# Side-chain swaps in a minibinder for a SUKH-3 immunity protein

The starting design was a 71-residue helical minibinder that rested its first and third helices against a SUKH-3 immunity protein from Thermomonospora echinospora. Every structure and outcome here was predicted, and none rests on a binding measurement.

Target: MCSTRPKAVPLMPGRSPQDRERRVSLHGVDPCEEYLCELRSPLRTLGCPAELVRPEPGALVLRVSYPDRPLDSEDVVCAWTEGEWWFTWIGGHIIGPAEDLGGVAIAIYRTLRDGQVPS

Starting design: NPSPSEEEEFIDAILREIRKYRRRGDEKGLEEALRELERFVEENPDVENDPLIQAILSWIRSLIREARARQ

Co-folded model of the target and the binder:
Amino acid sequence: MCSTRPKAVPLMPGRSPQDRERRVSLHGVDPCEEYLCELRSPLRTLGCPAELVRPEPGALVLRVSYPDRPLDSEDVVCAWTEGEWWFTWIGGHIIGPAEDLGGVAIAIYRTLRDGQVPS
Amino acid sequence: NPSPSEEEEFIDAILREIRKYRRRGDEKGLEEALRELERFVEENPDVENDPLIQAILSWIRSLIREARARQ
Repeated sequence: MCSTRPKAVPLMPGRSPQDRERRVSLHGVDPCEEYLCELRSPLRTLGCPAELVRPEPGALVLRVSYPDRPLDSEDVVCAWTEGEWWFTWIGGHIIGPAEDLGGVAIAIYRTLRDGQVPS
Repeated sequence: NPSPSEEEEFIDAILREIRKYRRRGDEKGLEEALRELERFVEENPDVENDPLIQAILSWIRSLIREARARQ
């Protein structure tokens, strides 16, 4: 399909096998946004309120407050790797698979509580 | 809270079991993990109001409901 397009000449935007897998495997236009949005509820229950933020420059993040320090926060991202969506800290340190919202929220809470977010 | 290392070791173990049984779709394993966690709370009543324990209970109960719905 647009294999003659000059920019990434061989493929049209959104037509790569990796892009097709992301769209087929998940809802909507931006699965990262949906996964990050869904993570807010279990985090709030654990005392870690969170908000979606799109910093400039940068990818969409979930900014998660520390449970005892509401003015301090850490950013969580959602990334596609090896055929699966994952939550990670900034810098790429893995938290857990995106479909495992409860387990991921628990891991985030424990890491924040213990001051163990990787740099 | 007394014995935080014993609680954390138990939590680490139970979370590992839940992830394993979730991955396998093993409803009976999830039910056993739930009973194990419920026993831990019964033996240690001070943890009943711990938000972490309540989050684990809620999570495993939802996983069991999902596994039952698949049958």

The binder's Leu15, Leu52, Ala55, Ile56 and Trp59 covered a largely nonpolar patch around the target's Leu46, Gly102, Gly103, Ile106 and Tyr109. Salt bridges flanked it: binder Glu8 paired with target Arg110 and Arg113, Asp12 with Arg110, and both Arg19 and Arg22 with Asp100.

Each candidate was compared with the parent, the best design up to that point. Swapped positions always belong to the binder.

## Aspartate 12 to tryptophan

Swapping aspartate 12 to tryptophan ranked far lower than the parent. The first-helix aspartate had paired with target Arg110, a salt bridge that a bulky, neutral ring cannot make. No reliable pose emerged.

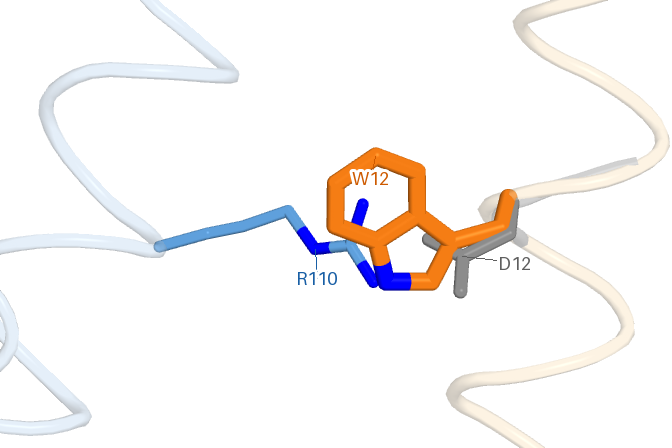
Aspartate 12 to tryptophan beside Arg110, overlaid on the parent's pose, with the old side chain gray, the new one orange and the target blue. Throughout, dashed lines are the polar contacts of just the one model drawn; the text goes by what most predictions agree on, which may be fewer bonds.

## Isoleucine 11 to tyrosine, aspartate 12 to glutamine, leucine 15 to methionine

This candidate combined isoleucine 11 to tyrosine, aspartate 12 to glutamine and leucine 15 to methionine, and ranked far lower. Ile11 had only grazed target Arg110, while Leu15 had rested on Ile106. Glutamine removed the charge facing Arg110, but the uncertain pose could not be blamed on one swap.

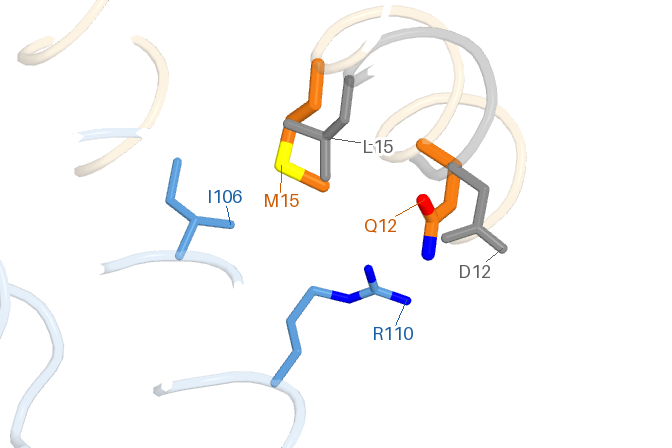
Leucine 15 to methionine and aspartate 12 to glutamine, with target Ile106 and Arg110.

## Aspartate 12 to isoleucine, leucine 52 to isoleucine, alanine 55 to serine

A far lower rank followed aspartate 12 to isoleucine, leucine 52 to isoleucine and alanine 55 to serine. Besides removing the acid, these reshaped the third-helix side chain lying on target Tyr109 and Arg110 and added a hydroxyl where alanine had met Leu46 and Ile106. The binder had no dependable placement.

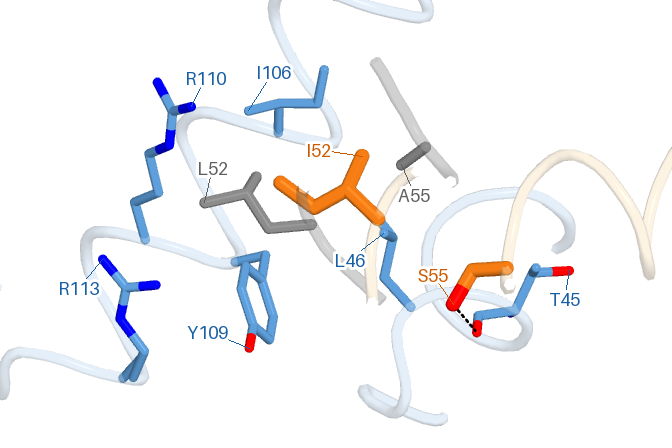
Leucine 52 to isoleucine and alanine 55 to serine near target Leu46, Ile106 and Tyr109.

## Arginine 19 to glutamate, phenylalanine 40 to tyrosine, alanine 55 to methionine

With arginine 19 to glutamate, phenylalanine 40 to tyrosine and alanine 55 to methionine, the candidate ranked higher and became the parent. Met55 kept alanine's contacts with target Leu46 and Ile106 and reached Pro42 and Thr45. Binder Pro51 also settled against Thr45, and Leu52 against Leu46.

Position 19 lost its bridge to Asp100, while position 40, in the second helix, made no lasting target contact in either form. Glu8 and Leu52 let go of Arg110, and Arg22 lost a hydrogen bond to the backbone of target Glu99. Broader nonpolar packing plausibly outweighed these losses, although the methionine was not tested alone.

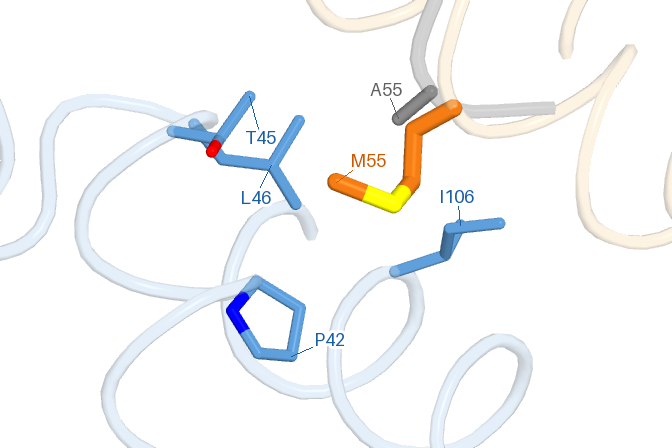
Alanine 55 to methionine among target Pro42, Thr45, Leu46 and Ile106.

## Tryptophan 59 to arginine

Tryptophan 59 to arginine ranked lower. The third-helix tryptophan had hydrogen-bonded to target Asp100 and covered Gly102, Gly103 and Ile106. Arginine formed a salt bridge with Asp100, and binder Glu8 regained Arg110, but only the Gly103 packing survived. Glycines leave backbone exposed, which probably suited a broad, flat ring better.

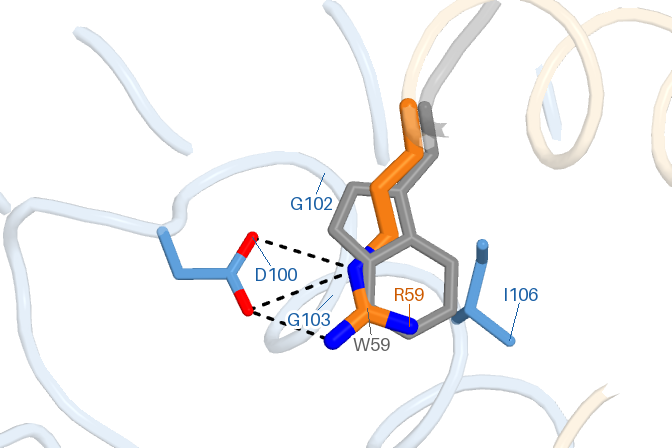
Tryptophan 59 to arginine beside target Asp100, Gly102, Gly103 and Ile106.

## Leucine 52 to alanine

Trimming leucine 52 to alanine sent the candidate far lower, without a trustworthy pose. Leucine had spanned target Leu46 and Tyr109, and a methyl group was presumably too short to do so.

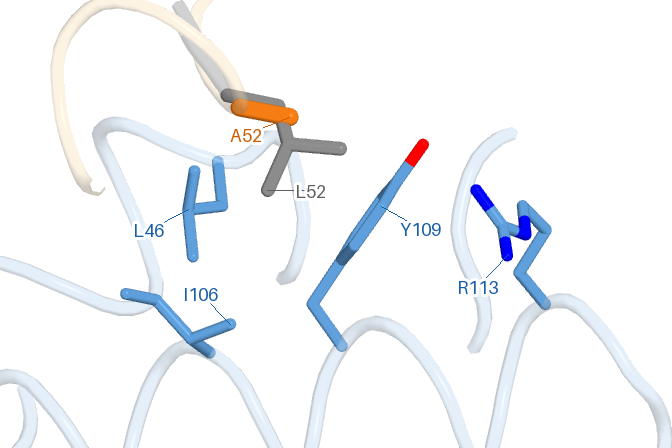
Leucine 52 to alanine near target Leu46 and Tyr109, overlaid on the parent's pose.

## Methionine 55 to leucine, tryptophan 59 to serine

Together, methionine 55 to leucine and tryptophan 59 to serine ranked far lower. Leu55 retained most of methionine's partners, trading target Thr45 for Gly102. Ser59 still hydrogen-bonded to Asp100 and touched Gly102, but left Gly103 and Ile106. As with arginine, a polar link apparently could not replace the ring's coverage, though the leucine may have contributed.

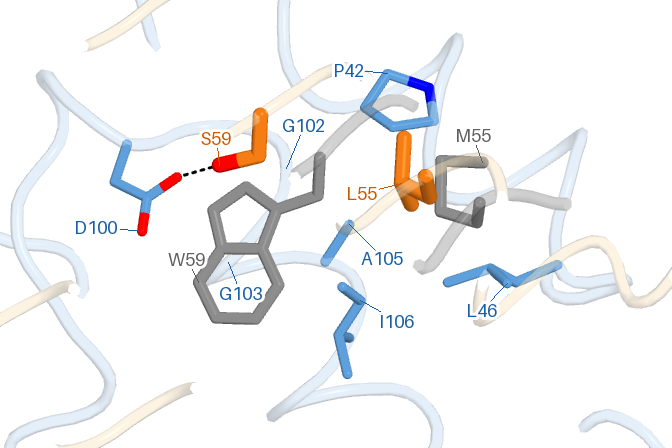
Methionine 55 to leucine and tryptophan 59 to serine, with target Pro42, Leu46, Asp100, Gly102 and Ile106.

## Proline 51 to serine, leucine 63 to glutamate

The pairing of proline 51 to serine and leucine 63 to glutamate ranked far lower and left the pose unresolved. Pro51 had leaned on target Thr45, and Leu63, further along the third helix, had brushed Asp100. Glutamate may have been repelled by that aspartate or disturbed the binder's own packing.

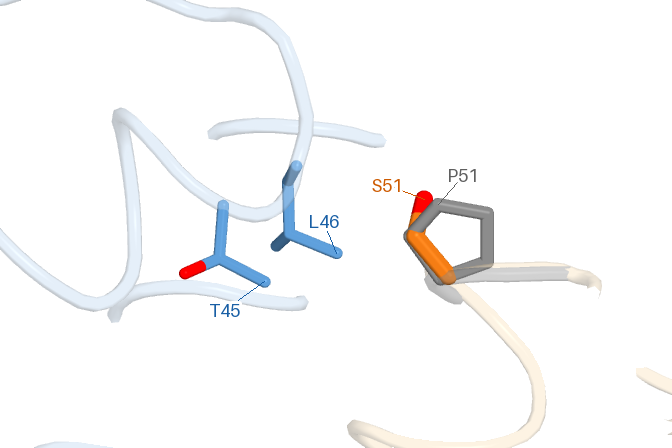
Proline 51 to serine near target Thr45 and Leu46, overlaid on the parent's pose.

## Proline 51 to serine, methionine 55 to valine

Proline 51 to serine, this time with methionine 55 to valine, ranked lower. Ser51 hydrogen-bonded to the backbone of target Thr45 and touched Leu46. The shorter valine kept methionine's partners, but the binder shifted. Its Arg22 moved its salt bridge from Asp100 to Glu99, Trp59 lost its hydrogen bond, Leu15 left Arg110, and Glu19 approached the like-charged Asp100. That rearrangement probably accounted for the decline.

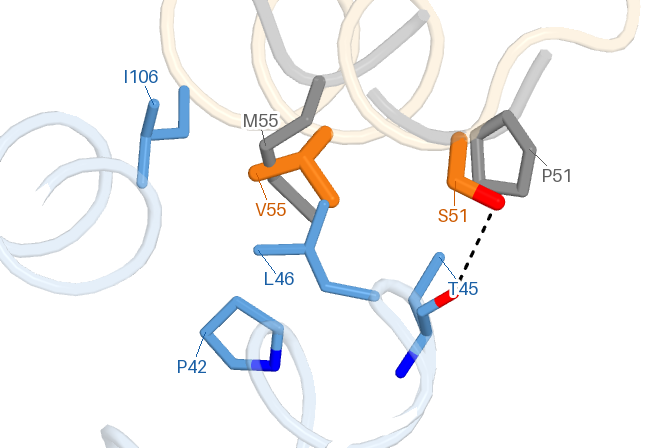
Methionine 55 to valine and proline 51 to serine, with target Pro42, Thr45, Leu46 and Ile106.

## Aspartate 12 to glycine, leucine 63 to glutamine

The candidate carrying aspartate 12 to glycine and leucine 63 to glutamine ranked far lower, with no convincing pose. Glycine removed the bridge to target Arg110 and tends to loosen helices, while glutamine replaced a nonpolar residue at the fringe near Asp100. Either could have mattered.

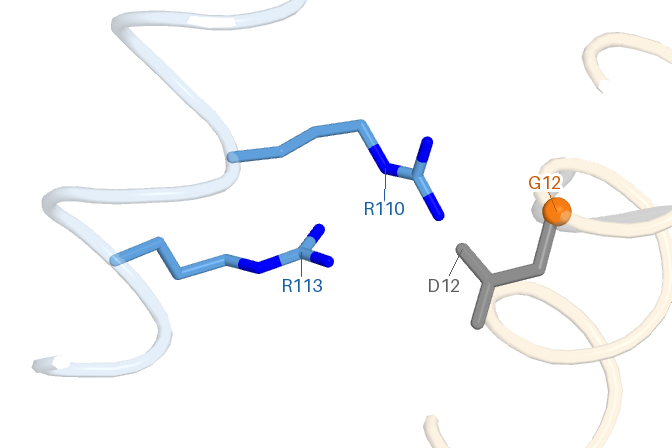
Aspartate 12 to glycine near target Arg110 and Arg113, overlaid on the parent's pose.

## Leucine 52 to methionine, methionine 55 to glutamine, isoleucine 56 to aspartate

Changing leucine 52 to methionine, methionine 55 to glutamine and isoleucine 56 to aspartate produced a far lower rank and no settled pose. Leu52 and Met55 had shared target Leu46, and Ile56 had lightly touched Ile106. An amide and an acid would likely be costly to bury against these hydrocarbon side chains.

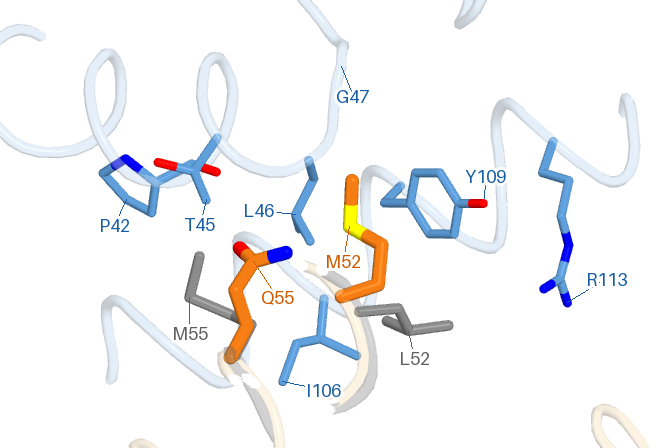
Methionine 55 to glutamine and leucine 52 to methionine near target Leu46, Ile106 and Tyr109, overlaid on the parent's pose.

## Glutamate 8 to asparagine

Glutamate 8 to asparagine ranked higher and was carried forward. In the parent, this first-helix glutamate no longer held a stable target contact, so there was no bridge to lose. Asparagine just reached target Arg113, a contact too faint to explain the gain securely.

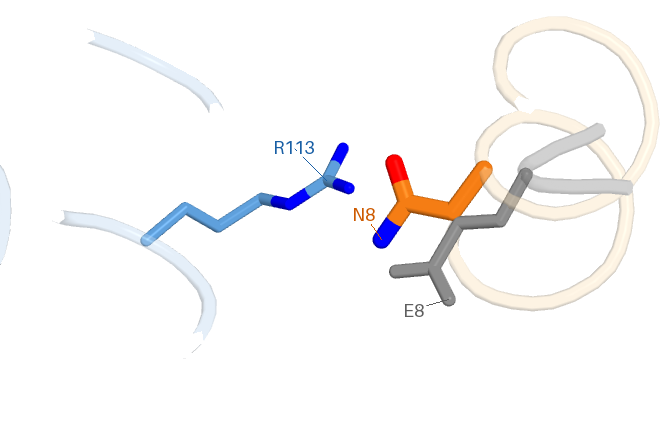
Glutamate 8 to asparagine beside target Arg113.

## Leucine 52 to arginine

The rank fell far lower with leucine 52 to arginine. Leucine had nestled among target Leu46, Ile106 and Tyr109, whereas arginine touched Leu46 and hydrogen-bonded to Tyr109. The binder moved, bringing Asn8 against Arg113 and Leu15 against Tyr109, but separating Asp12 from Arg110, Pro51 from Thr45 and Met55 from Ile106. A long, charged side chain seemed to fit this nonpolar site poorly.

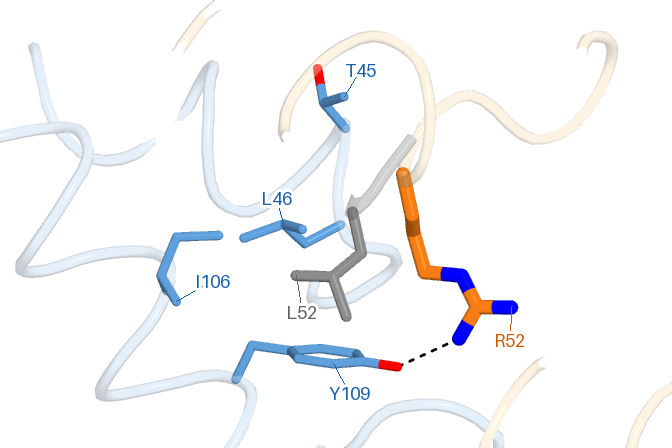
Leucine 52 to arginine among target Leu46, Ile106 and Tyr109.

## Arginine 22 to phenylalanine, leucine 52 to arginine

Arginine 22 to phenylalanine, combined with leucine 52 to arginine, ranked far lower. The phenylalanine removed the first helix's salt bridge to target Asp100, and the pose became uncertain. Because Arg52 alone had already caused a large drop, the cost at position 22 remained unclear.

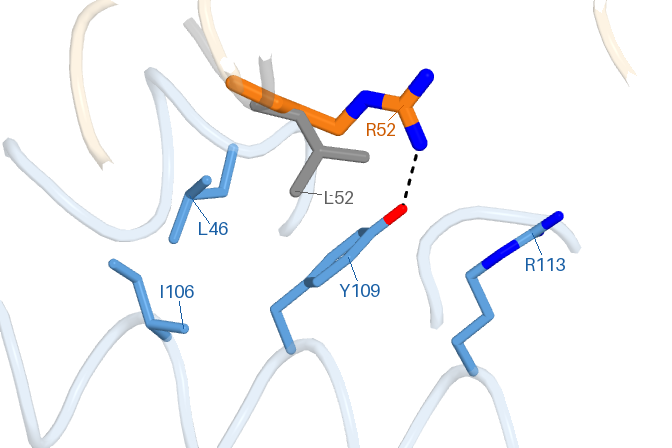
Leucine 52 to arginine near target Leu46, Ile106, Tyr109 and Arg113.

## Proline 51 to asparagine

Proline 51 to asparagine ranked about level with the parent, which kept its proline. Asparagine preserved the packing against target Thr45 and added a hydrogen bond to its backbone. This edge position appeared to tolerate a small polar residue without rewarding it.

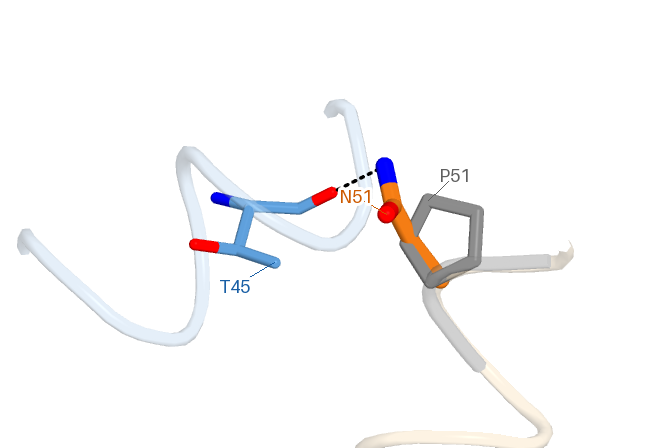
Proline 51 to asparagine beside target Thr45.

## Aspartate 12 to arginine, proline 51 to histidine, tryptophan 59 to tyrosine

Aspartate 12 to arginine, proline 51 to histidine and tryptophan 59 to tyrosine together ranked far lower, giving no credible pose. Asp12 had by now bridged both target Arg110 and Arg113, so arginine probably introduced repulsion. The larger residue by Thr45 and smaller ring over the target's glycines could not be judged separately.

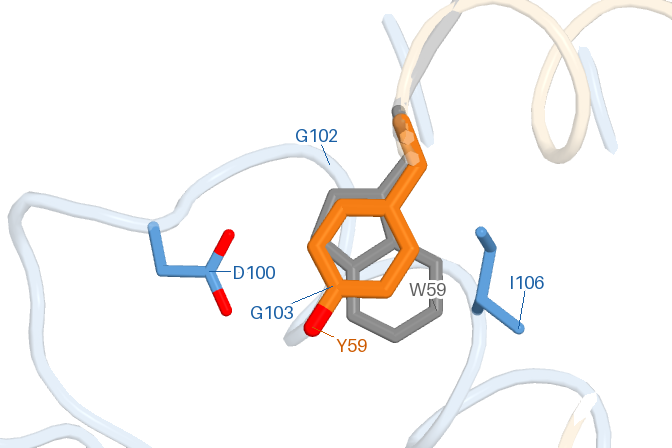
Tryptophan 59 to tyrosine near target Asp100, Gly102, Gly103 and Ile106, overlaid on the parent's pose.

## Isoleucine 11 to leucine, arginine 16 to alanine

Isoleucine 11 to leucine with arginine 16 to alanine ranked higher, and both swaps entered the parent. Neither position contacted the target consistently before or after, so contacts did not explain the result. Leucine and alanine both favor helices and may have steadied the first helix.

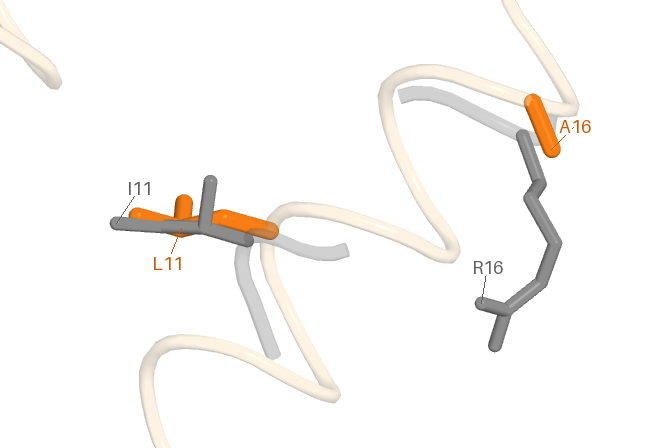
Arginine 16 to alanine and isoleucine 11 to leucine, with no target residue close enough to draw.

## Leucine 15 to isoleucine, proline 51 to leucine, tryptophan 59 to phenylalanine

Swapping leucine 15 to isoleucine, proline 51 to leucine and tryptophan 59 to phenylalanine left the candidate far lower, its pose undetermined. The swaps altered the shapes facing target Ile106, Arg110 and Thr45, and phenylalanine lacked tryptophan's hydrogen-bond donor for Asp100. Staying nonpolar was apparently not enough.

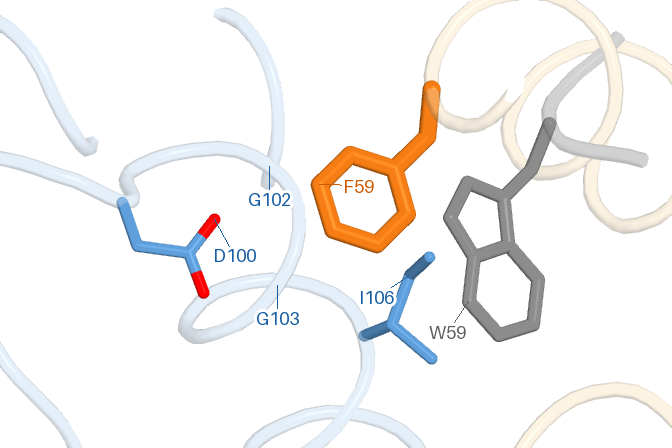
Tryptophan 59 to phenylalanine near target Asp100, Gly102, Gly103 and Ile106.

## The final design

The best design carried Asn8, Leu11, Ala16, Glu19, Tyr40 and Met55. It ranked far higher than the start and had a confidently predicted interface.

Final design: NPSPSEENEFLDAILAEIEKYRRRGDEKGLEEALRELERYVEENPDVENDPLIQMILSWIRSLIREARARQ

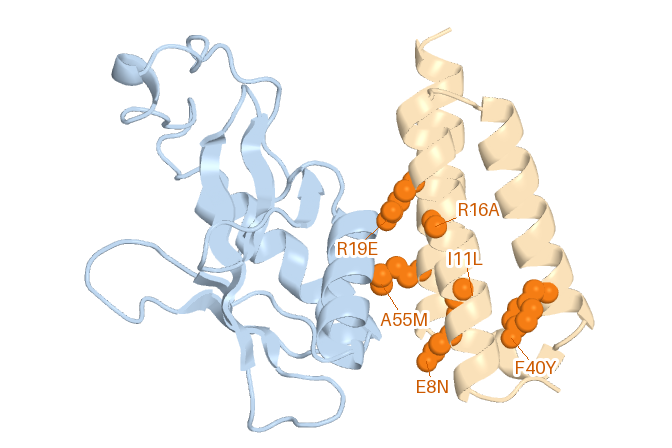
The final complex, with the target pale blue, the binder pale orange and side chains differing from the start as orange spheres.

## What the target wants

The predictions favored a closely fitted nonpolar center. That meant leucine at binder position 52 against target Leu46 and Tyr109, methionine at 55 reaching from Ile106 to Pro42 and Thr45, and tryptophan at 59 covering Gly102 and Gly103 while hydrogen-bonding to Asp100. Leu15 and Ile56 completed the packing around Ile106, though neither was varied alone.

At the rim, the preferred design kept Asp12 opposite target Arg110 and Arg113, despite nearby Asp114, and Arg22 opposite Asp100. Its Asn8 hydrogen-bonded to Arg113, and position 51 accepted proline or asparagine beside Thr45.

The computed results argued against removing the acid at 12, shortening or charging position 52, and trading the ring at 59 for a polar side chain. New salt bridges and hydrogen bonds did not make up for lost central packing.